Target, an ArsR-family transcriptional regulator from Sebaldella termitidis: MEQILGEKMINKKEITELAELFKIFSSETRLKILYLLIDTEMCVHDIAKLINMNQSAVSHQLAVLREAHLVRYERKGRVLFYSLKKSYVRKVLTQIIETKNSEVEK

Starting nanobody: EVQLQASGGGLVQAGGSLRLSCAASRSIFGILAQGWYRQAPGKQRELVASIYVFGYINYPDSVKGRFAISRDNAENTVYLQMNSLKPEDTAVYYCNTFYRSRRDFWGQGTQVTVSS

The site comprised target helix residues Lys32, Tyr35, Leu36, Lys49, Leu50 and Ile51, with loop residues Ile38, Asp39, Thr40, Met42 and Asn52. Numbering is sequential along each chain, not by an antibody scheme, and every swapped residue belongs to the binder. All structures were modelled, and all outcomes came from comparing computed interfaces rather than from measurement.

## Step 1: CDR2 and CDR3

In p.Val53Met + p.Tyr56Gln + p.Arg102Asn, the tyrosine had hydrogen-bonded to target Lys32 and rested against Ile51 and Asn52. The valine had grazed target Tyr35 and Leu36, and the arginine Asp46. The variant ranked far worse than the start. It could not be placed reliably, leaving the cause open.

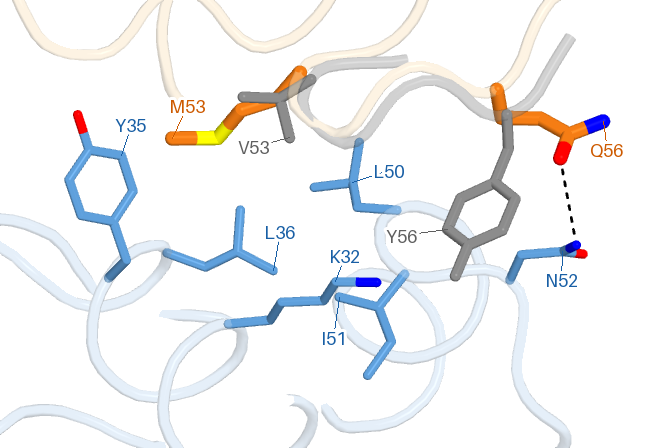
Swaps p.Tyr56Gln + p.Val53Met (old side chains gray, new orange) near target Lys32, Tyr35, Leu36 and Asn52 (blue). These views use one predicted model apiece and draw its polar contacts as dashes; a bond that most other predictions lack is treated as absent in the text.

## Step 2: Two aromatic residues

With p.Phe29Thr + p.Tyr56Leu, the same tyrosine changed alongside a phenylalanine that had brushed target Tyr35 and Thr94. The calculation strongly disfavored the pair and gave no dependable pose. Losing the ring at binder position 56 may have hurt in both steps.

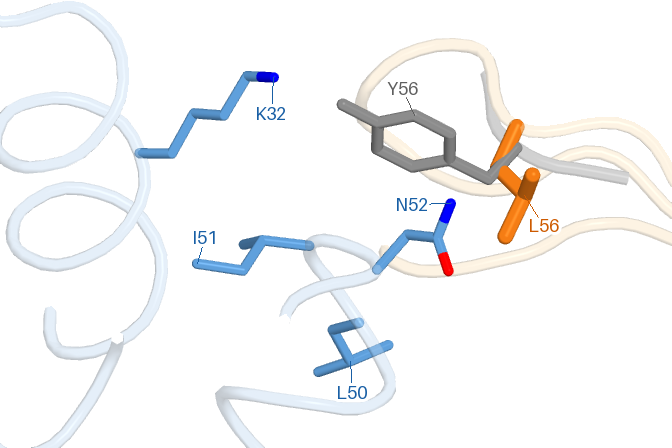
Swap p.Tyr56Leu beside target Lys32, Ile51 and Asn52.

## Step 3: Three contact residues

Before p.Tyr52Gln + p.Phe54Met + p.Arg100Asn, the tyrosine lay against target Lys49 and Leu50, and the phenylalanine among Lys32, Tyr35, Leu36 and Ile51. The arginine hydrogen-bonded to the target backbone at Tyr35, Leu36 and Ile38. Predicted affinity decreased sharply, with no credible complex. Removing two rings and a long hydrogen-bond donor probably stripped away too much.

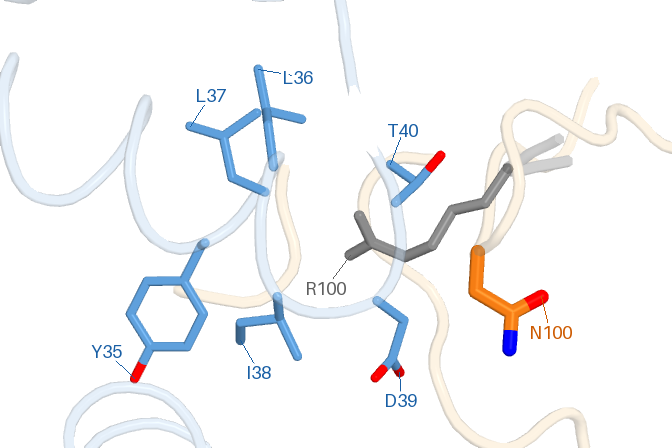
Swap p.Arg100Asn by target Tyr35 through Thr40.

## Step 4: Valine, proline and histidine

In p.Ala33Val + p.Val53Pro + p.Tyr56His, the alanine had lacked a stable partner, Val53 had grazed target Tyr35 and Leu36, and the tyrosine had bonded to target Lys32. The variant ranked better and became the best design so far.

Binder Pro53 settled against target Leu36 and Leu50, and the new valine brushed Leu50. The histidine retained only the contact with target Asn52, so the bond to Lys32 was dispensable here. The backbone of binder Arg100 also gained a hydrogen bond to target Thr40. Fuller nonpolar contact with the two leucines may have helped.

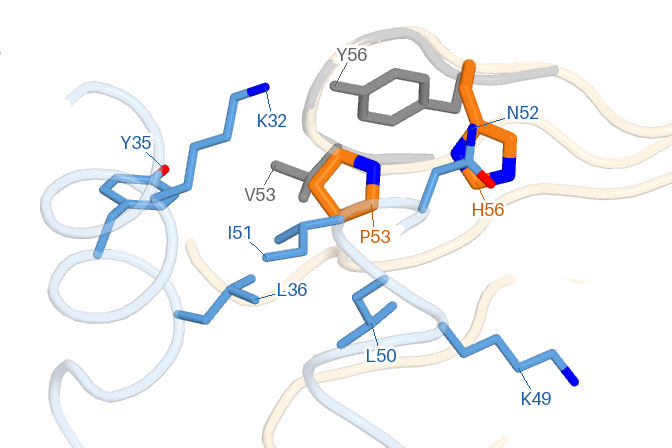
Swaps p.Tyr56His + p.Val53Pro with target Leu36, Leu50 and Asn52.

## Step 5: Larger rings in CDR2

The swaps p.Phe29Met + p.Phe54Tyr + p.His56Trp replaced residues touching, respectively, target Tyr35 and Ile38, the patch around Leu36, and Asn52. The result was far inferior by the score.

The binder shifted. Its Tyr54 met target Ile38, Thr94 and Ile97 and hydrogen-bonded to Asp39, while its Trp56 reached target Leu31 and Tyr35. The methionine found no lasting partner, and binder Arg100 lost its bonds to target Tyr35 and Leu36. The larger rings perhaps fitted the earlier arrangement poorly.

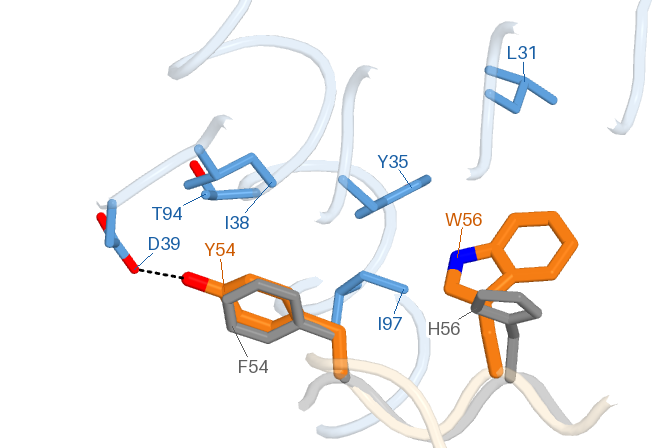
Swaps p.Phe54Tyr + p.His56Trp near target Tyr35, Ile38 and Asp39, with the old binder superimposed on the new pose.

## Step 6: More polar side chains

For p.Leu32Gln + p.Val33Thr + p.Tyr52Arg, the old target partners were Met42 for the leucine, Leu50 (lightly) for the valine, and Lys49 and Leu50 for the tyrosine. The set was predicted to diminish binding greatly, and its placement was uncertain. Polar groups plausibly suited this largely greasy surface badly.

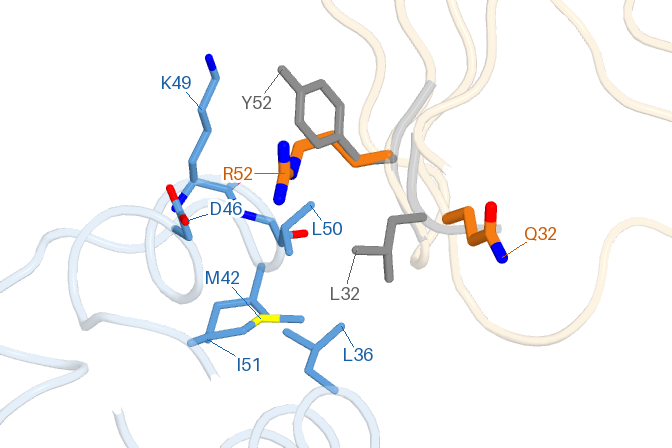
Swaps p.Tyr52Arg + p.Leu32Gln overlaid on the earlier pose, by target Met42, Lys49 and Leu50.

## Step 7: Positions 54 and 56

In p.Phe54Trp + p.His56Asn, the phenylalanine had contacted target Lys32, Tyr35, Leu36 and Ile51, and the histidine Asn52. This ranked worse. Both replacements kept those partners, but binder Pro53 lost target Leu36, and binder Arg102 lost a salt bridge to target Asp46. The bulkier indole may have nudged the binder aside.

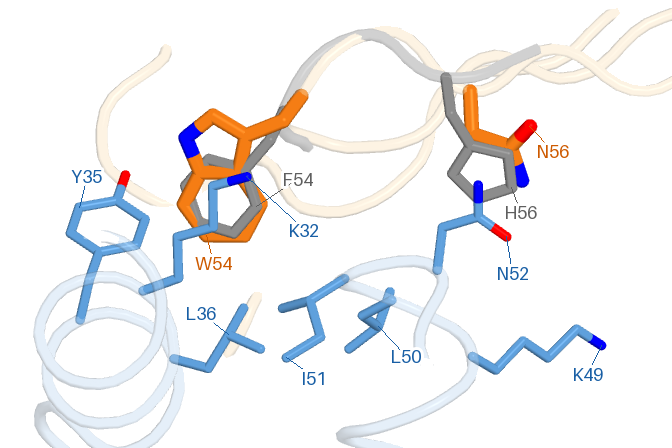
Swaps p.Phe54Trp + p.His56Asn among target Lys32, Tyr35, Leu36, Ile51 and Asn52.

## Step 8: Positions 29, 52 and 56

Next, p.Phe29Tyr + p.Tyr52Trp + p.His56Ser altered the respective contacts with target Tyr35 and Ile38, Lys49 and Leu50, and Asn52. The calculation heavily disfavored it, yielding no trustworthy structure. Keeping two positions aromatic was not enough, though no single swap could be blamed.

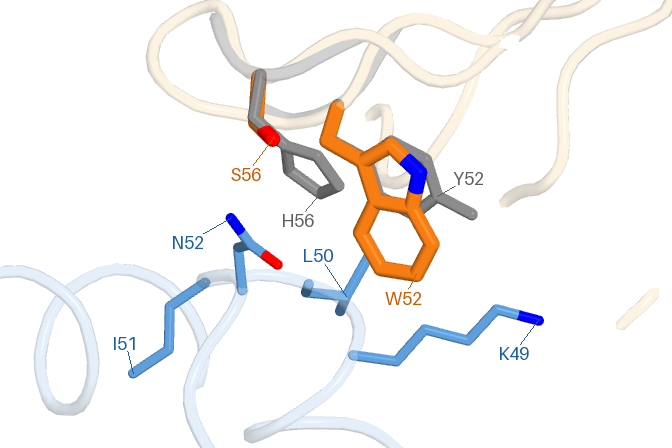
Swaps p.Tyr52Trp + p.His56Ser on the earlier pose, with target Lys49 through Asn52.

## Step 9: Isoleucine and lysine

Before p.Pro53Ile + p.Arg100Lys, the proline touched target Leu36 and Leu50, and the arginine hydrogen-bonded to target Thr40 and the backbone of Tyr35 and Leu36. Predicted affinity increased, and both swaps were carried forward.

Binder Ile53 lay against target Tyr35 and Leu36. Binder Lys100 leaned on target Leu36 and bonded to the backbone of Tyr35, Leu36 and Ile38. Its ammonium group probably suited the carbonyls exposed where the helix ends, although the isoleucine may share the credit.

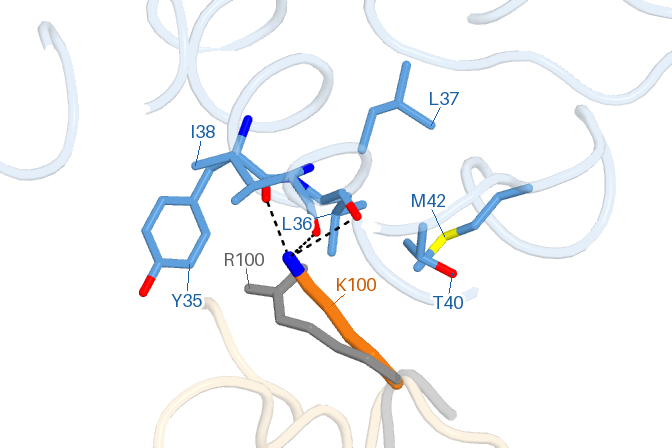
Swap p.Arg100Lys beside target Tyr35, Leu36 and Ile38.

## Step 10: Aliphatic side chains in CDR2

The pair p.Tyr52Ile + p.Phe54Leu removed the rings covering target Lys49, Leu50 and the patch around Leu36. It ranked far below the best design so far, without a convincing pose. Hydrophobicity alone seemed insufficient, suggesting that a flat ring mattered at one or both positions.

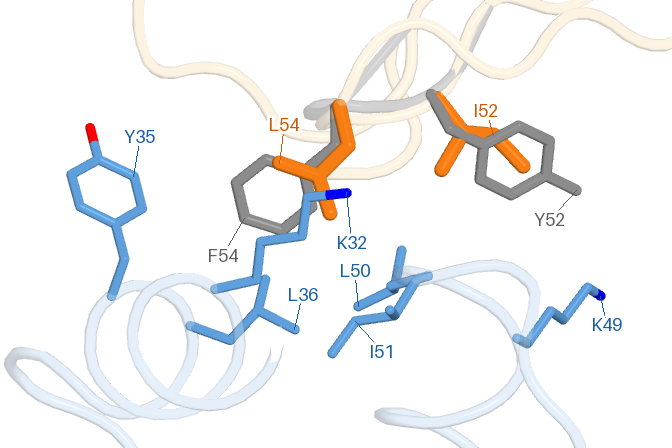
Swaps p.Phe54Leu + p.Tyr52Ile on the earlier pose, near target Tyr35, Leu36, Lys49 and Leu50.

## Step 11: Two acids and a proline

In p.Gln34Glu + p.Ile53Pro + p.Asn58Asp, only the isoleucine had held steady contacts, with target Tyr35 and Leu36. The variant was inferior by the score. Proline again met target Leu36 and Leu50, and neither acid engaged the target. Isoleucine may fit better, but the added negative charge could also explain the decline.

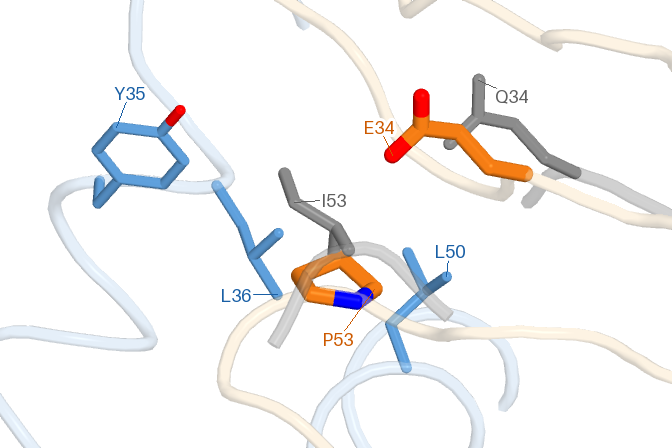
Swaps p.Ile53Pro + p.Gln34Glu with target Tyr35, Leu36 and Leu50.

## Step 12: Positions 32, 100 and 102

With p.Leu32Ile + p.Lys100Asn + p.Arg102Tyr, the binder exchanged a leucine on target Met42 and Leu50, its backbone-binding lysine, and an arginine paired with target Asp46. Predicted affinity decreased steeply, and no reliable complex emerged. As in step 3, asparagine may have been too short to reach the carbonyls.

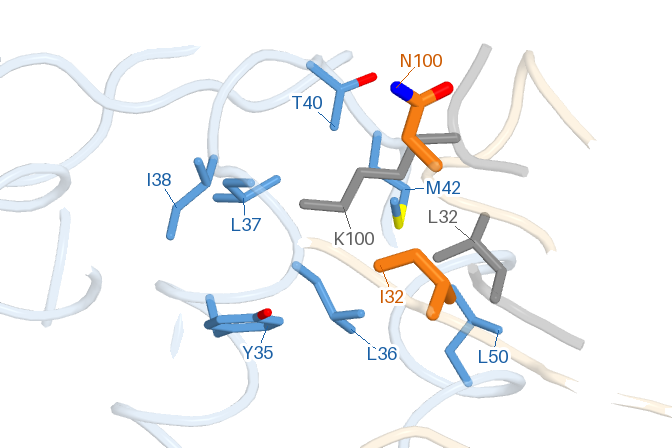
Swaps p.Lys100Asn + p.Leu32Ile near target Tyr35, Leu36, Ile38, Met42 and Leu50.

## Step 13: CDR1 and CDR3

Of the residues replaced in p.Gly30Thr + p.Phe98Leu + p.Ser101Arg + p.Arg102Gly, only Arg102 had a persistent partner, target Asp46. The set was predicted to boost binding, and all four swaps were kept.

Binder Arg101 hydrogen-bonded to the backbone of target Asp39, and the threonine grazed target Tyr35. The leucine and glycine made no lasting contact. The salt bridge vanished, as did binder Phe29's contact with target Tyr35. The new backbone bond may have outweighed these losses, though it was not tested alone.

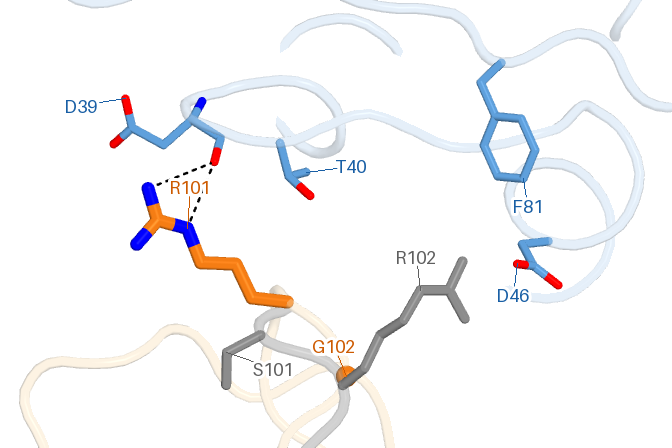
Swaps p.Ser101Arg + p.Arg102Gly by target Asp39, Thr40 and Asp46.

## Step 14: Tryptophan and glutamine

The swaps p.Tyr52Trp + p.Phe54Gln again changed the rings lying on target Lys49, Leu50 and the Leu36 patch. They were strongly disfavored by the calculation, which could not settle the binder's position. Extra bulk at 52, a polar amide at 54, or both may have disrupted the fit.

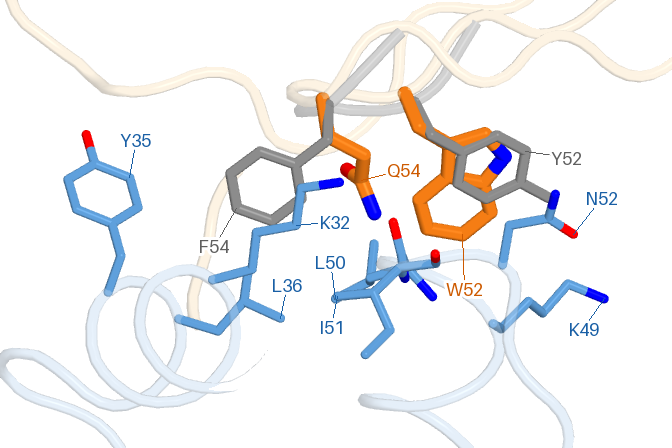
Swaps p.Phe54Gln + p.Tyr52Trp on the earlier pose, beside target Tyr35, Leu36, Lys49 and Leu50.

## Step 15: Three starting residues

Before p.His56Tyr + p.Lys100Arg + p.Gly102Arg, the histidine hydrogen-bonded to target Asn52, the lysine bonded to the backbone of target Tyr35, Leu36 and Ile38, and the glycine had no partner. These reversions ranked worse.

The salt bridge to target Asp46 returned, but the hydrogen bonds to target Asn52 and Leu36 disappeared. Those bonds were perhaps worth more than the ion pair.

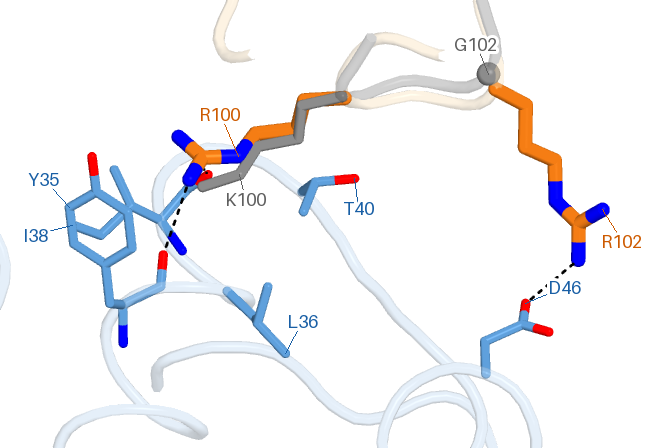
Swaps p.Lys100Arg + p.Gly102Arg with target Tyr35, Leu36, Ile38 and Asp46.

## Step 16: Two isoleucines and an asparagine

In p.Thr30Ile + p.Val33Ile + p.Tyr52Asn, the threonine had skimmed target Tyr35 and the valine Leu50, while the tyrosine had covered Lys49 and Leu50. The variant was far inferior by the score.

Binder Ile30 still skimmed target Tyr35. Binder Ile33 pressed on target Leu50 and the new asparagine bonded to that residue's backbone, but binder Leu32 lost touch with it. The new contacts apparently could not replace the tyrosine's broad surface.

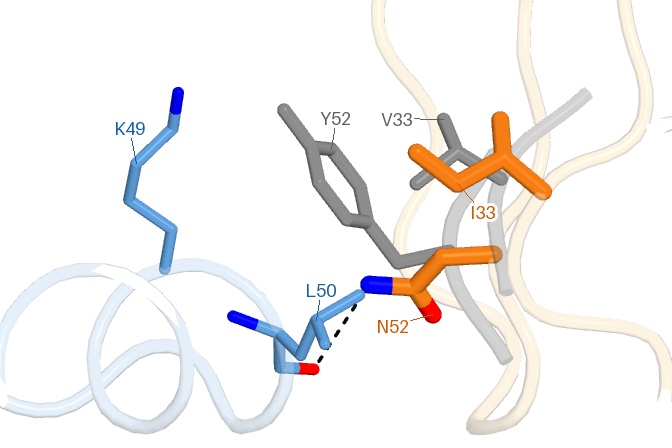
Swaps p.Tyr52Asn + p.Val33Ile next to target Lys49 and Leu50.

## Step 17: CDR1 and CDR2

The set p.Leu32Gln + p.Val33Tyr + p.Ile53Asn + p.His56Asn replaced three aliphatic residues that together touched target Tyr35, Leu36, Met42 and Leu50, plus the histidine on target Asn52. It was predicted to diminish binding severely and gave no secure pose. Burying amides against nonpolar side chains was a plausible cost.

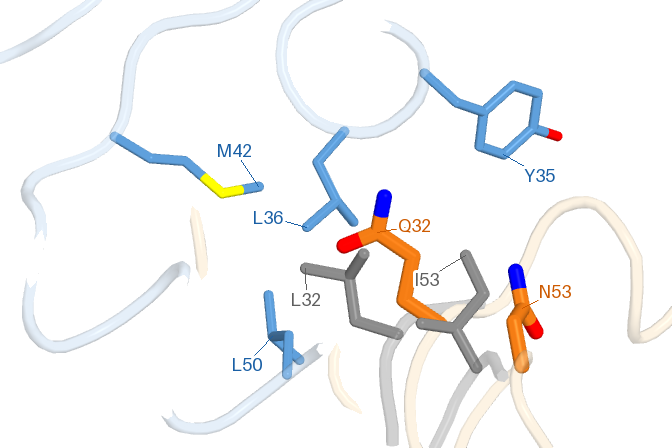
Swaps p.Ile53Asn + p.Leu32Gln on the earlier pose, near target Tyr35, Leu36, Met42 and Leu50.

## What the predictions favored

The best design overall came from step 13, retained the gains of steps 4 and 9, and ranked far better than the start, with a confidently modelled interface. It carried p.Gly30Thr + p.Ala33Val + p.Val53Ile + p.Tyr56His + p.Phe98Leu + p.Arg100Lys + p.Ser101Arg + p.Arg102Gly.

Its sequence: EVQLQASGGGLVQAGGSLRLSCAASRSIFTILVQGWYRQAPGKQRELVASIYIFGHINYPDSVKGRFAISRDNAENTVYLQMNSLKPEDTAVYYCNTLYKRGRDFWGQGTQVTVSS

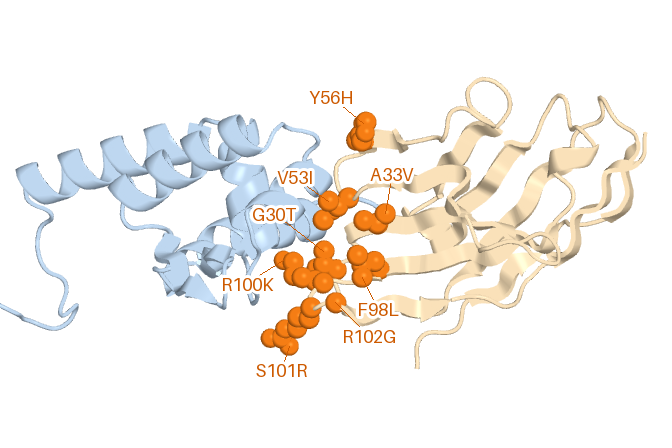
The final complex, with the target pale blue, the binder pale orange and side chains that differ from the start as orange spheres.

The predictions favored a largely nonpolar core: binder Phe54 and Ile53 over target Tyr35 and Leu36, binder Tyr52 over target Lys49 and Leu50, and binder Leu32 on target Met42 and Leu50. Around it they favored hydrogen bonds, from binder His56 to target Asn52, and from the long, basic Lys100 and Arg101 of the binder to the target backbone between Tyr35 and Asp39. A salt bridge to target Asp46 was dispensable.

Because swaps always came in groups, these single-position preferences remain inferences. Still, every variant that replaced binder Tyr52 or Phe54, even with another aromatic, was disfavored, as was every one that put an amide at binder position 32, 53 or 56 or shortened position 100 to asparagine.